Engineer: The target is a nuclear transport factor 2 family protein from Flavobacterium.

Target sequence: MNKTHFDVVEDADMRLSDALVSQDVGALLHLLHPDAIYTSPHGEVFVGSRNCPASNPQLYRITRLETLERTINFFNSVAVVTAIEKREGLYMDIPFKDLYSTTRMWRFNRNWQMIAATSVII

Starting nanobody, numbered sequentially along the chain: DVQLVESGGGSVQAGGSLRLSCAASGKNSDFYVMGWFRQAPGKEREGVAAGFRVGGRTYYADSVKGRFTVSLDNAENTVYLQMNSLKPEDTALYYCAAARSTYNGRFLEETMRYWGQGTQVTVSS

Analyst: All structures and changes in binding here are computed predictions, unconfirmed by measurement.

Engineer: The binder's Y32, in CDR1, rests against target E69. Is the predicted effect of Y32K on affinity positive, negative, or null?

Analyst: Null, so we keep the starting design. The lysine lies along target T67, L68 and E69 and hydrogen-bonds to the T67 backbone. It also brings its positive charge near target R70, which may cancel the gain.

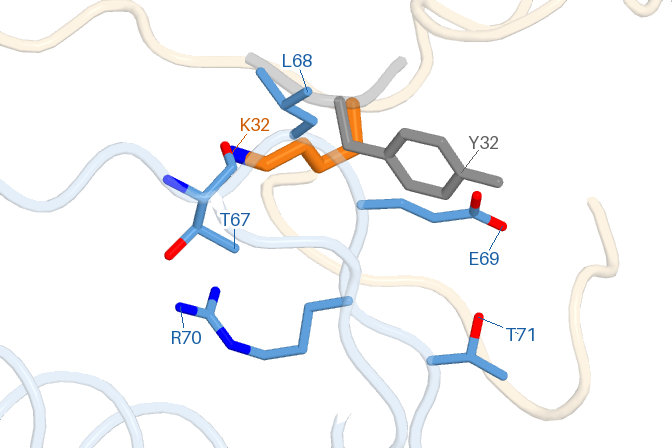
Y32K beside target T67 to T71, with the old side chain gray, the new one orange and target residues blue. Only one of the repeated predictions is pictured each time, with dashes for its possible hydrogen bonds; the text follows the consensus of the predictions, so the two can differ.

Engineer: Binder D30 in CDR1 has no stable contact, and T111 in CDR3 touches target F6. Is D30R+T111S predicted to be the better binder?

Analyst: No, predicted worse, so we drop it. R30 forms a salt bridge with target E66, and S111 still touches F6. Losing threonine's methyl group beside that ring could be the cost, but either change may be responsible.

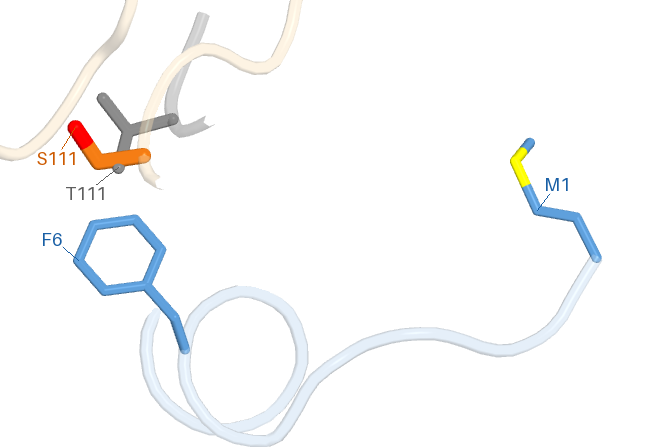
T111S with target M1 and F6.

Engineer: Binder V54 in CDR2 sits against target L68, and R100 in CDR3 against M14. Tell me whether V54S+R100Y affects binding.

Analyst: It seems to: predicted binding improves, making this the best design so far. S54 hydrogen-bonds to E69 on a target strand, while Y100 lies against both E10 and M14 on a helix. A hydroxyl suits the carboxylate and a ring offers a broad packing surface, so both changes could contribute.

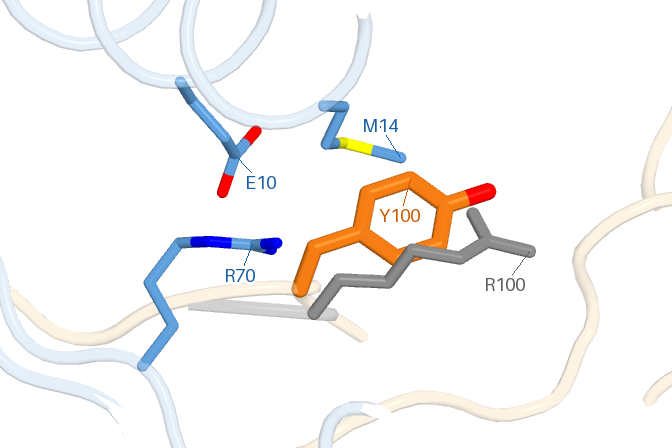
R100Y with target E10, M14 and R70.

Engineer: From there, take Y100R+R113A. Binder Y100 covers target E10 and M14, and R113 in CDR3 forms salt bridges with D7, E10 and D11. Is the predicted effect positive, negative, or null?

Analyst: Negative, so neither change is kept. R100 touches M14 but not E10, and A113 makes no lasting contact. The lost ring, the lost salt bridges or both could explain it.

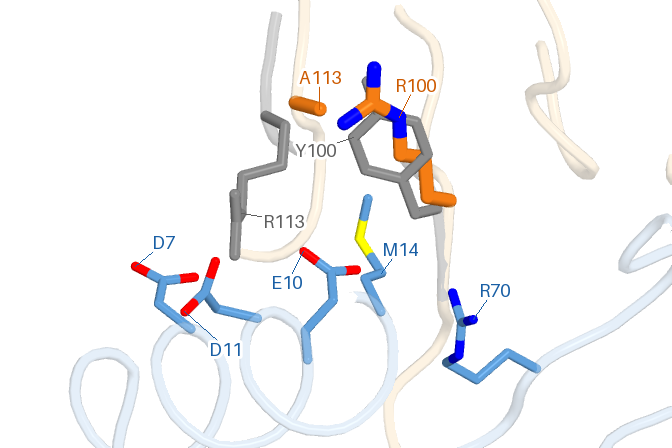
Y100R+R113A with target D7, E10, D11 and M14.

Engineer: Binder N104 in CDR3 pairs backbone to backbone with target I72, and both hydrogen-bonds to and leans on N73. Is N104S predicted to bind better?

Analyst: No, predicted comparable, and asparagine stays. Serine preserves the backbone pairing and the hydrogen bond to N73, though not the packing. A small polar side chain appears sufficient.

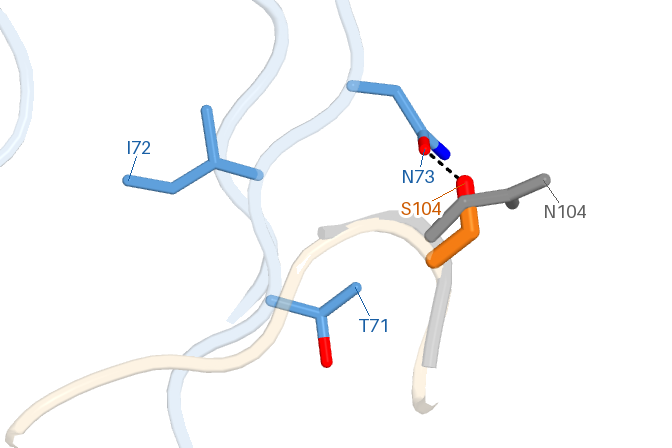
N104S with target T71, I72 and N73.

Engineer: Binder Y32 now lies against target L68 and E69, and R113 still pairs with the acidic D7, E10 and D11. Does Y32T+R113A affect binding?

Analyst: It seems to: modelled binding improves, and this becomes the best design so far. T32 touches E69 and hydrogen-bonds to the backbone of target R70. Binder D30 gains a hydrogen bond to the target's T67 backbone, although binder S54 loses its bond to E69. The shorter threonine may let CDR1 settle closer to the strand.

A113 again has no stable contact, so those salt bridges are dispensable here. That suggests losing the tyrosine hurt Y100R+R113A, though neither change is tested alone.

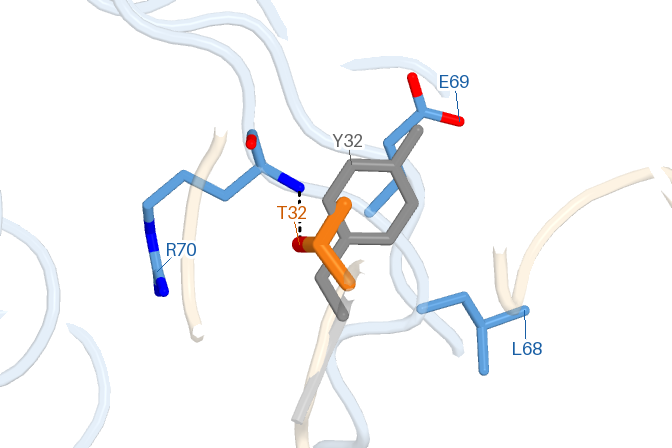
Y32T with target L68, E69 and R70.

Engineer: Binder S101 in CDR3 nestles among target F6, E10, R70 and I72, hydrogen-bonding to E10. G105 in the same loop only grazes T71. Is the predicted effect of S101E+G105S positive, negative, or null?

Analyst: Strongly negative, and we discard it. The complex cannot be modelled reliably, so there are no new contacts to read. Glutamate would put a larger, acidic group beside E10, and replacing glycine might strain the loop.

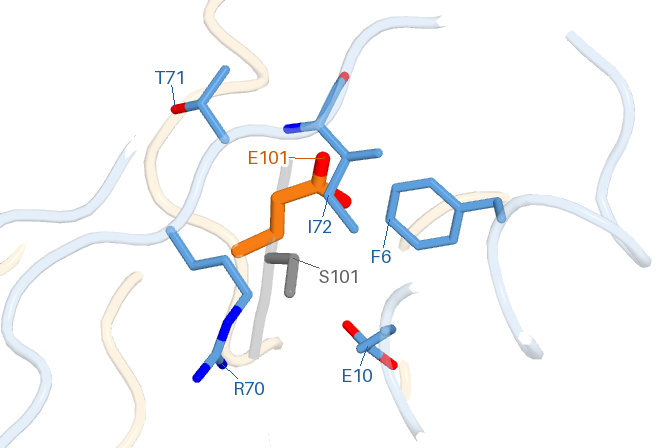
S101E overlaid on the earlier design's pose, with target F6, E10, R70 and I72.

Engineer: Binder T32 touches target E69 and bonds to the R70 backbone, while Y103 in CDR3 lies against M1, F6 and F74. Is T32Y+Y103R predicted to be the better binder?

Analyst: No, predicted far worse, so both are dropped. Y32 keeps E69 but loses the backbone bond, and binder D30 loses its bond to target T67. R103 reaches F6 and F74 but not M1. A charged side chain probably suits this hydrophobic patch poorly, though undoing T32 may share the blame.

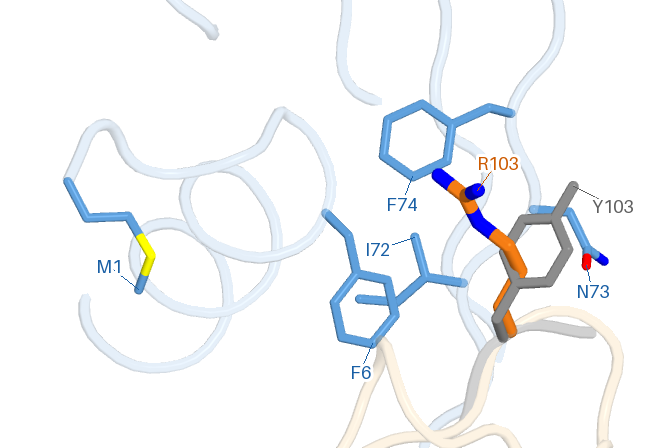
Y103R with target M1, F6 and F74.

Engineer: Back to binder N104, with its hydrogen bonds to target N73 and the I72 backbone. Tell me whether N104M affects binding.

Analyst: It seems to: predicted binding weakens sharply, and N104 stays. No dependable bound arrangement emerges. Methionine is longer and cannot readily replace the polar bond to N73. Since serine is tolerated, this position probably needs something compact and polar.

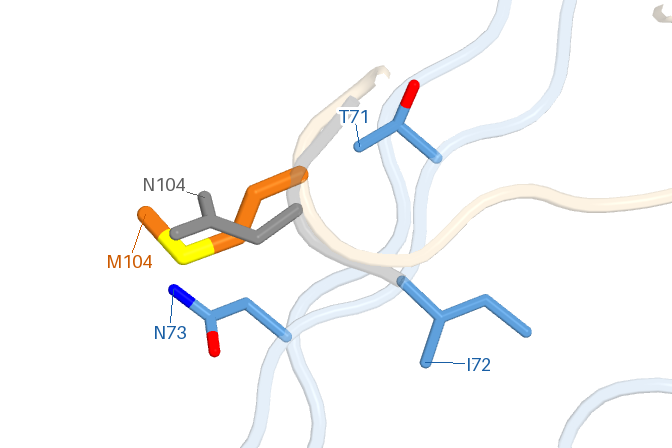
N104M overlaid on the earlier design's pose, with target T71, I72 and N73.

Engineer: What about Y103V+N104I? Binder Y103 covers target M1, F6 and F74, and N104 bonds to I72 and N73. Is the predicted effect positive, negative, or null?

Analyst: Negative by a wide margin, so we set it aside. The binder's placement is uncertain. Valine would cover less of the hydrophobic patch, and isoleucine, like methionine, offers N73 no polar partner. Either might be enough.

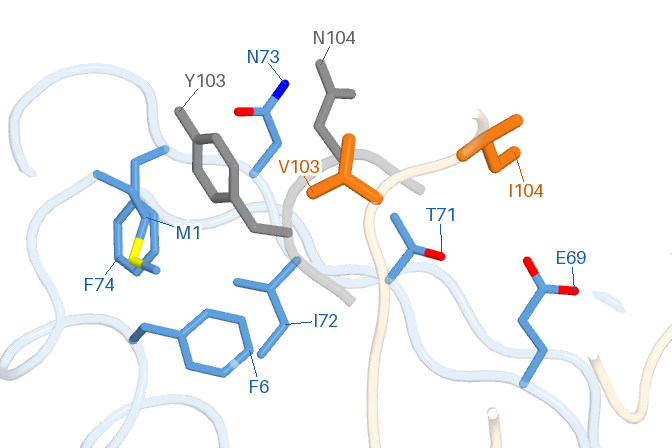
Y103V+N104I overlaid on the earlier design's pose, with target M1, F6, N73 and F74.

Engineer: Binder S101 hydrogen-bonds to target E10, and G105 just brushes T71. Is S101A+G105Q predicted to bind better?

Analyst: No, predicted much worse, and it isn't kept. There is no trustworthy model of the complex. Alanine is small enough to fit, so crowding at 101 is an unlikely cause. The missing hydroxyl or the lost glycine is more plausible.

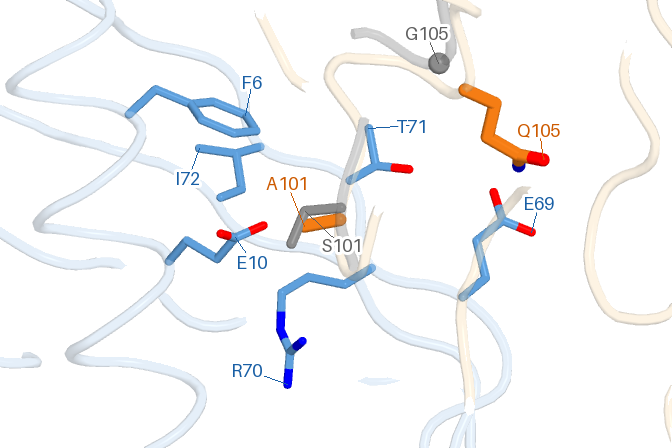
S101A+G105Q overlaid on the earlier design's pose, with target E10, R70, T71 and I72.

Engineer: Does S101Y+G105T affect binding? It replaces the same binder serine, enclosed by target F6, E10, R70 and I72, and the glycine near T71.

Analyst: It seems to: expected binding drops steeply, so the serine and glycine remain. Again the binder finds no convincing position. Tyrosine has a hydroxyl but may be too bulky for that space. However, every S101 variant also replaces G105, so losing the glycine could explain all of them.

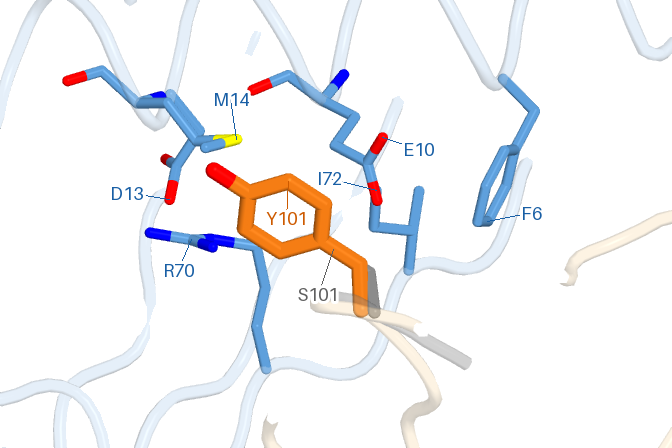
S101Y overlaid on the earlier design's pose, with target F6, E10, R70 and I72.

Engineer: Binder T102 in CDR3 pairs its backbone with target R70 and I72 and hydrogen-bonds to T71. Y103 rests on M1, F6 and F74. Is the predicted effect of T102N+Y103M positive, negative, or null?

Analyst: Heavily negative, and neither is carried forward. The modelled complex is too uncertain to give contacts. Threonine favors an extended backbone more than asparagine does, so the strand pairing may suffer. Methionine is hydrophobic but lacks tyrosine's flat ring, which could also matter.

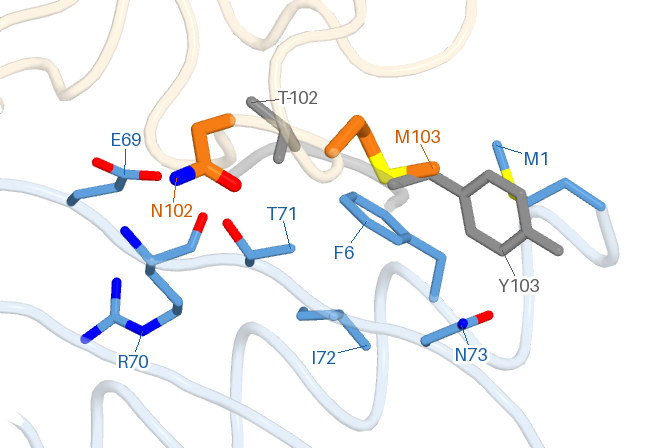
T102N+Y103M overlaid on the earlier design's pose, with target F6, R70, T71 and I72.

Engineer: Binder T32 contacts target E69 and the R70 backbone, and Y100 leans on M14. Is T32R+Y100S predicted to be the better binder?

Analyst: No, predicted far worse, so T32 and Y100 stay. R32 lies along target L68 and E69 without the backbone bond, and S100 leaves M14, only skimming E10 and R70. Binder S101 also loses contact with target F6. Both a looser fit on the helix and a shifted CDR1 could contribute.

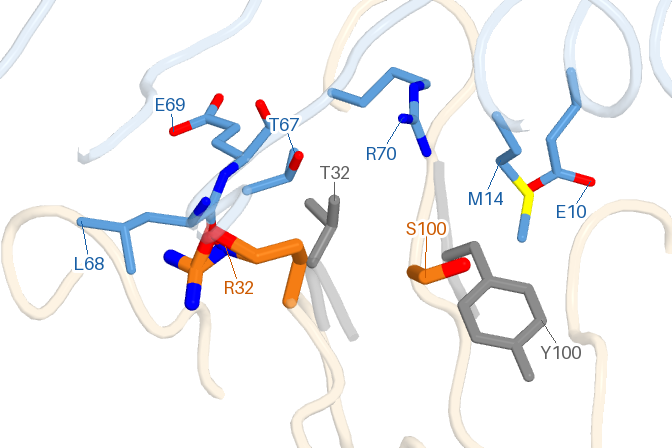
T32R+Y100S with target E10, M14, L68, E69 and R70.

Engineer: Binder F31 in CDR1 makes only glancing contact with target L68. Tell me whether F31I affects binding.

Analyst: It seems to: predicted binding improves, and we keep it. I31 has no stable target contact itself. Binder D30 now touches target M14 and T32 gains packing against T67 and L68, but each loses its hydrogen bond to the target backbone. The loop may sit more favorably, though the contacts don't clearly explain the gain.

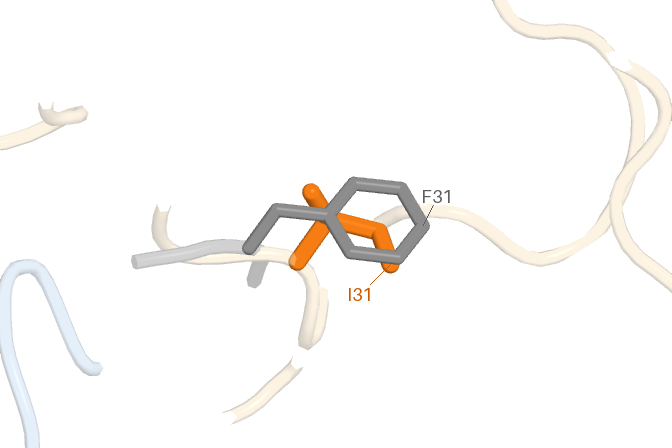
F31I, with no target residue near enough to be drawn.

Engineer: Which design is best overall?

Analyst: That one, carrying F31I+Y32T+V54S+R100Y+R113A. It is predicted to bind far better than the starting nanobody, with a confidently modelled interface.

Final sequence: DVQLVESGGGSVQAGGSLRLSCAASGKNSDITVMGWFRQAPGKEREGVAAGFRSGGRTYYADSVKGRFTVSLDNAENTVYLQMNSLKPEDTALYYCAAAYSTYNGRFLEETMAYWGQGTQVTVSS

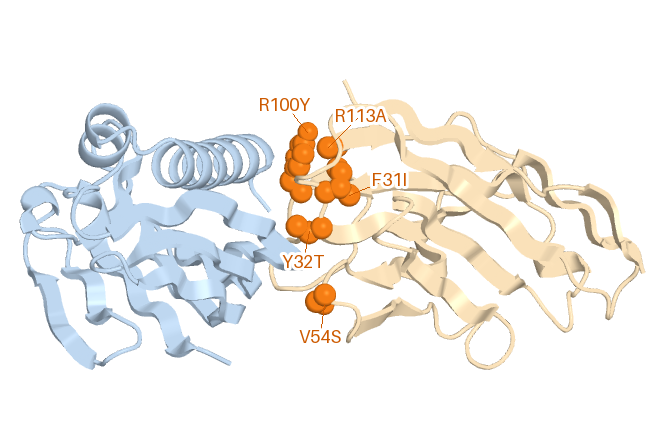
The final complex, with the target pale blue, the binder pale orange and side chains that differ from the start as orange spheres.

Engineer: What does this target want from a binder?

Analyst: The predictions favor a CDR3 that pairs with the target strand from R70 to N73 while reaching the helix bearing F6, E10 and M14. On the binder, that means tyrosine at 100 against M14, serine at 101 bonding to E10, threonine at 102 along the strand, and tyrosine at 103 on the hydrophobic patch around M1 and F6. Position 104 takes a compact polar partner for N73, either asparagine or serine, and 105 is safest as glycine.

Along target E66 to E69, the favored binder has threonine at 32 and serine at 54, with R53 and R57 forming salt bridges to E66 and E69. Isoleucine is preferred to phenylalanine at 31, and arginine at 113 is not required.

The predictions argue against long or hydrophobic side chains at 104, and against giving up the rings at 100 and 103 or disturbing S101, T102 and G105. Apart from positions 31 and 104, these preferences rest mostly on paired changes, so the weight of each individual residue remains uncertain.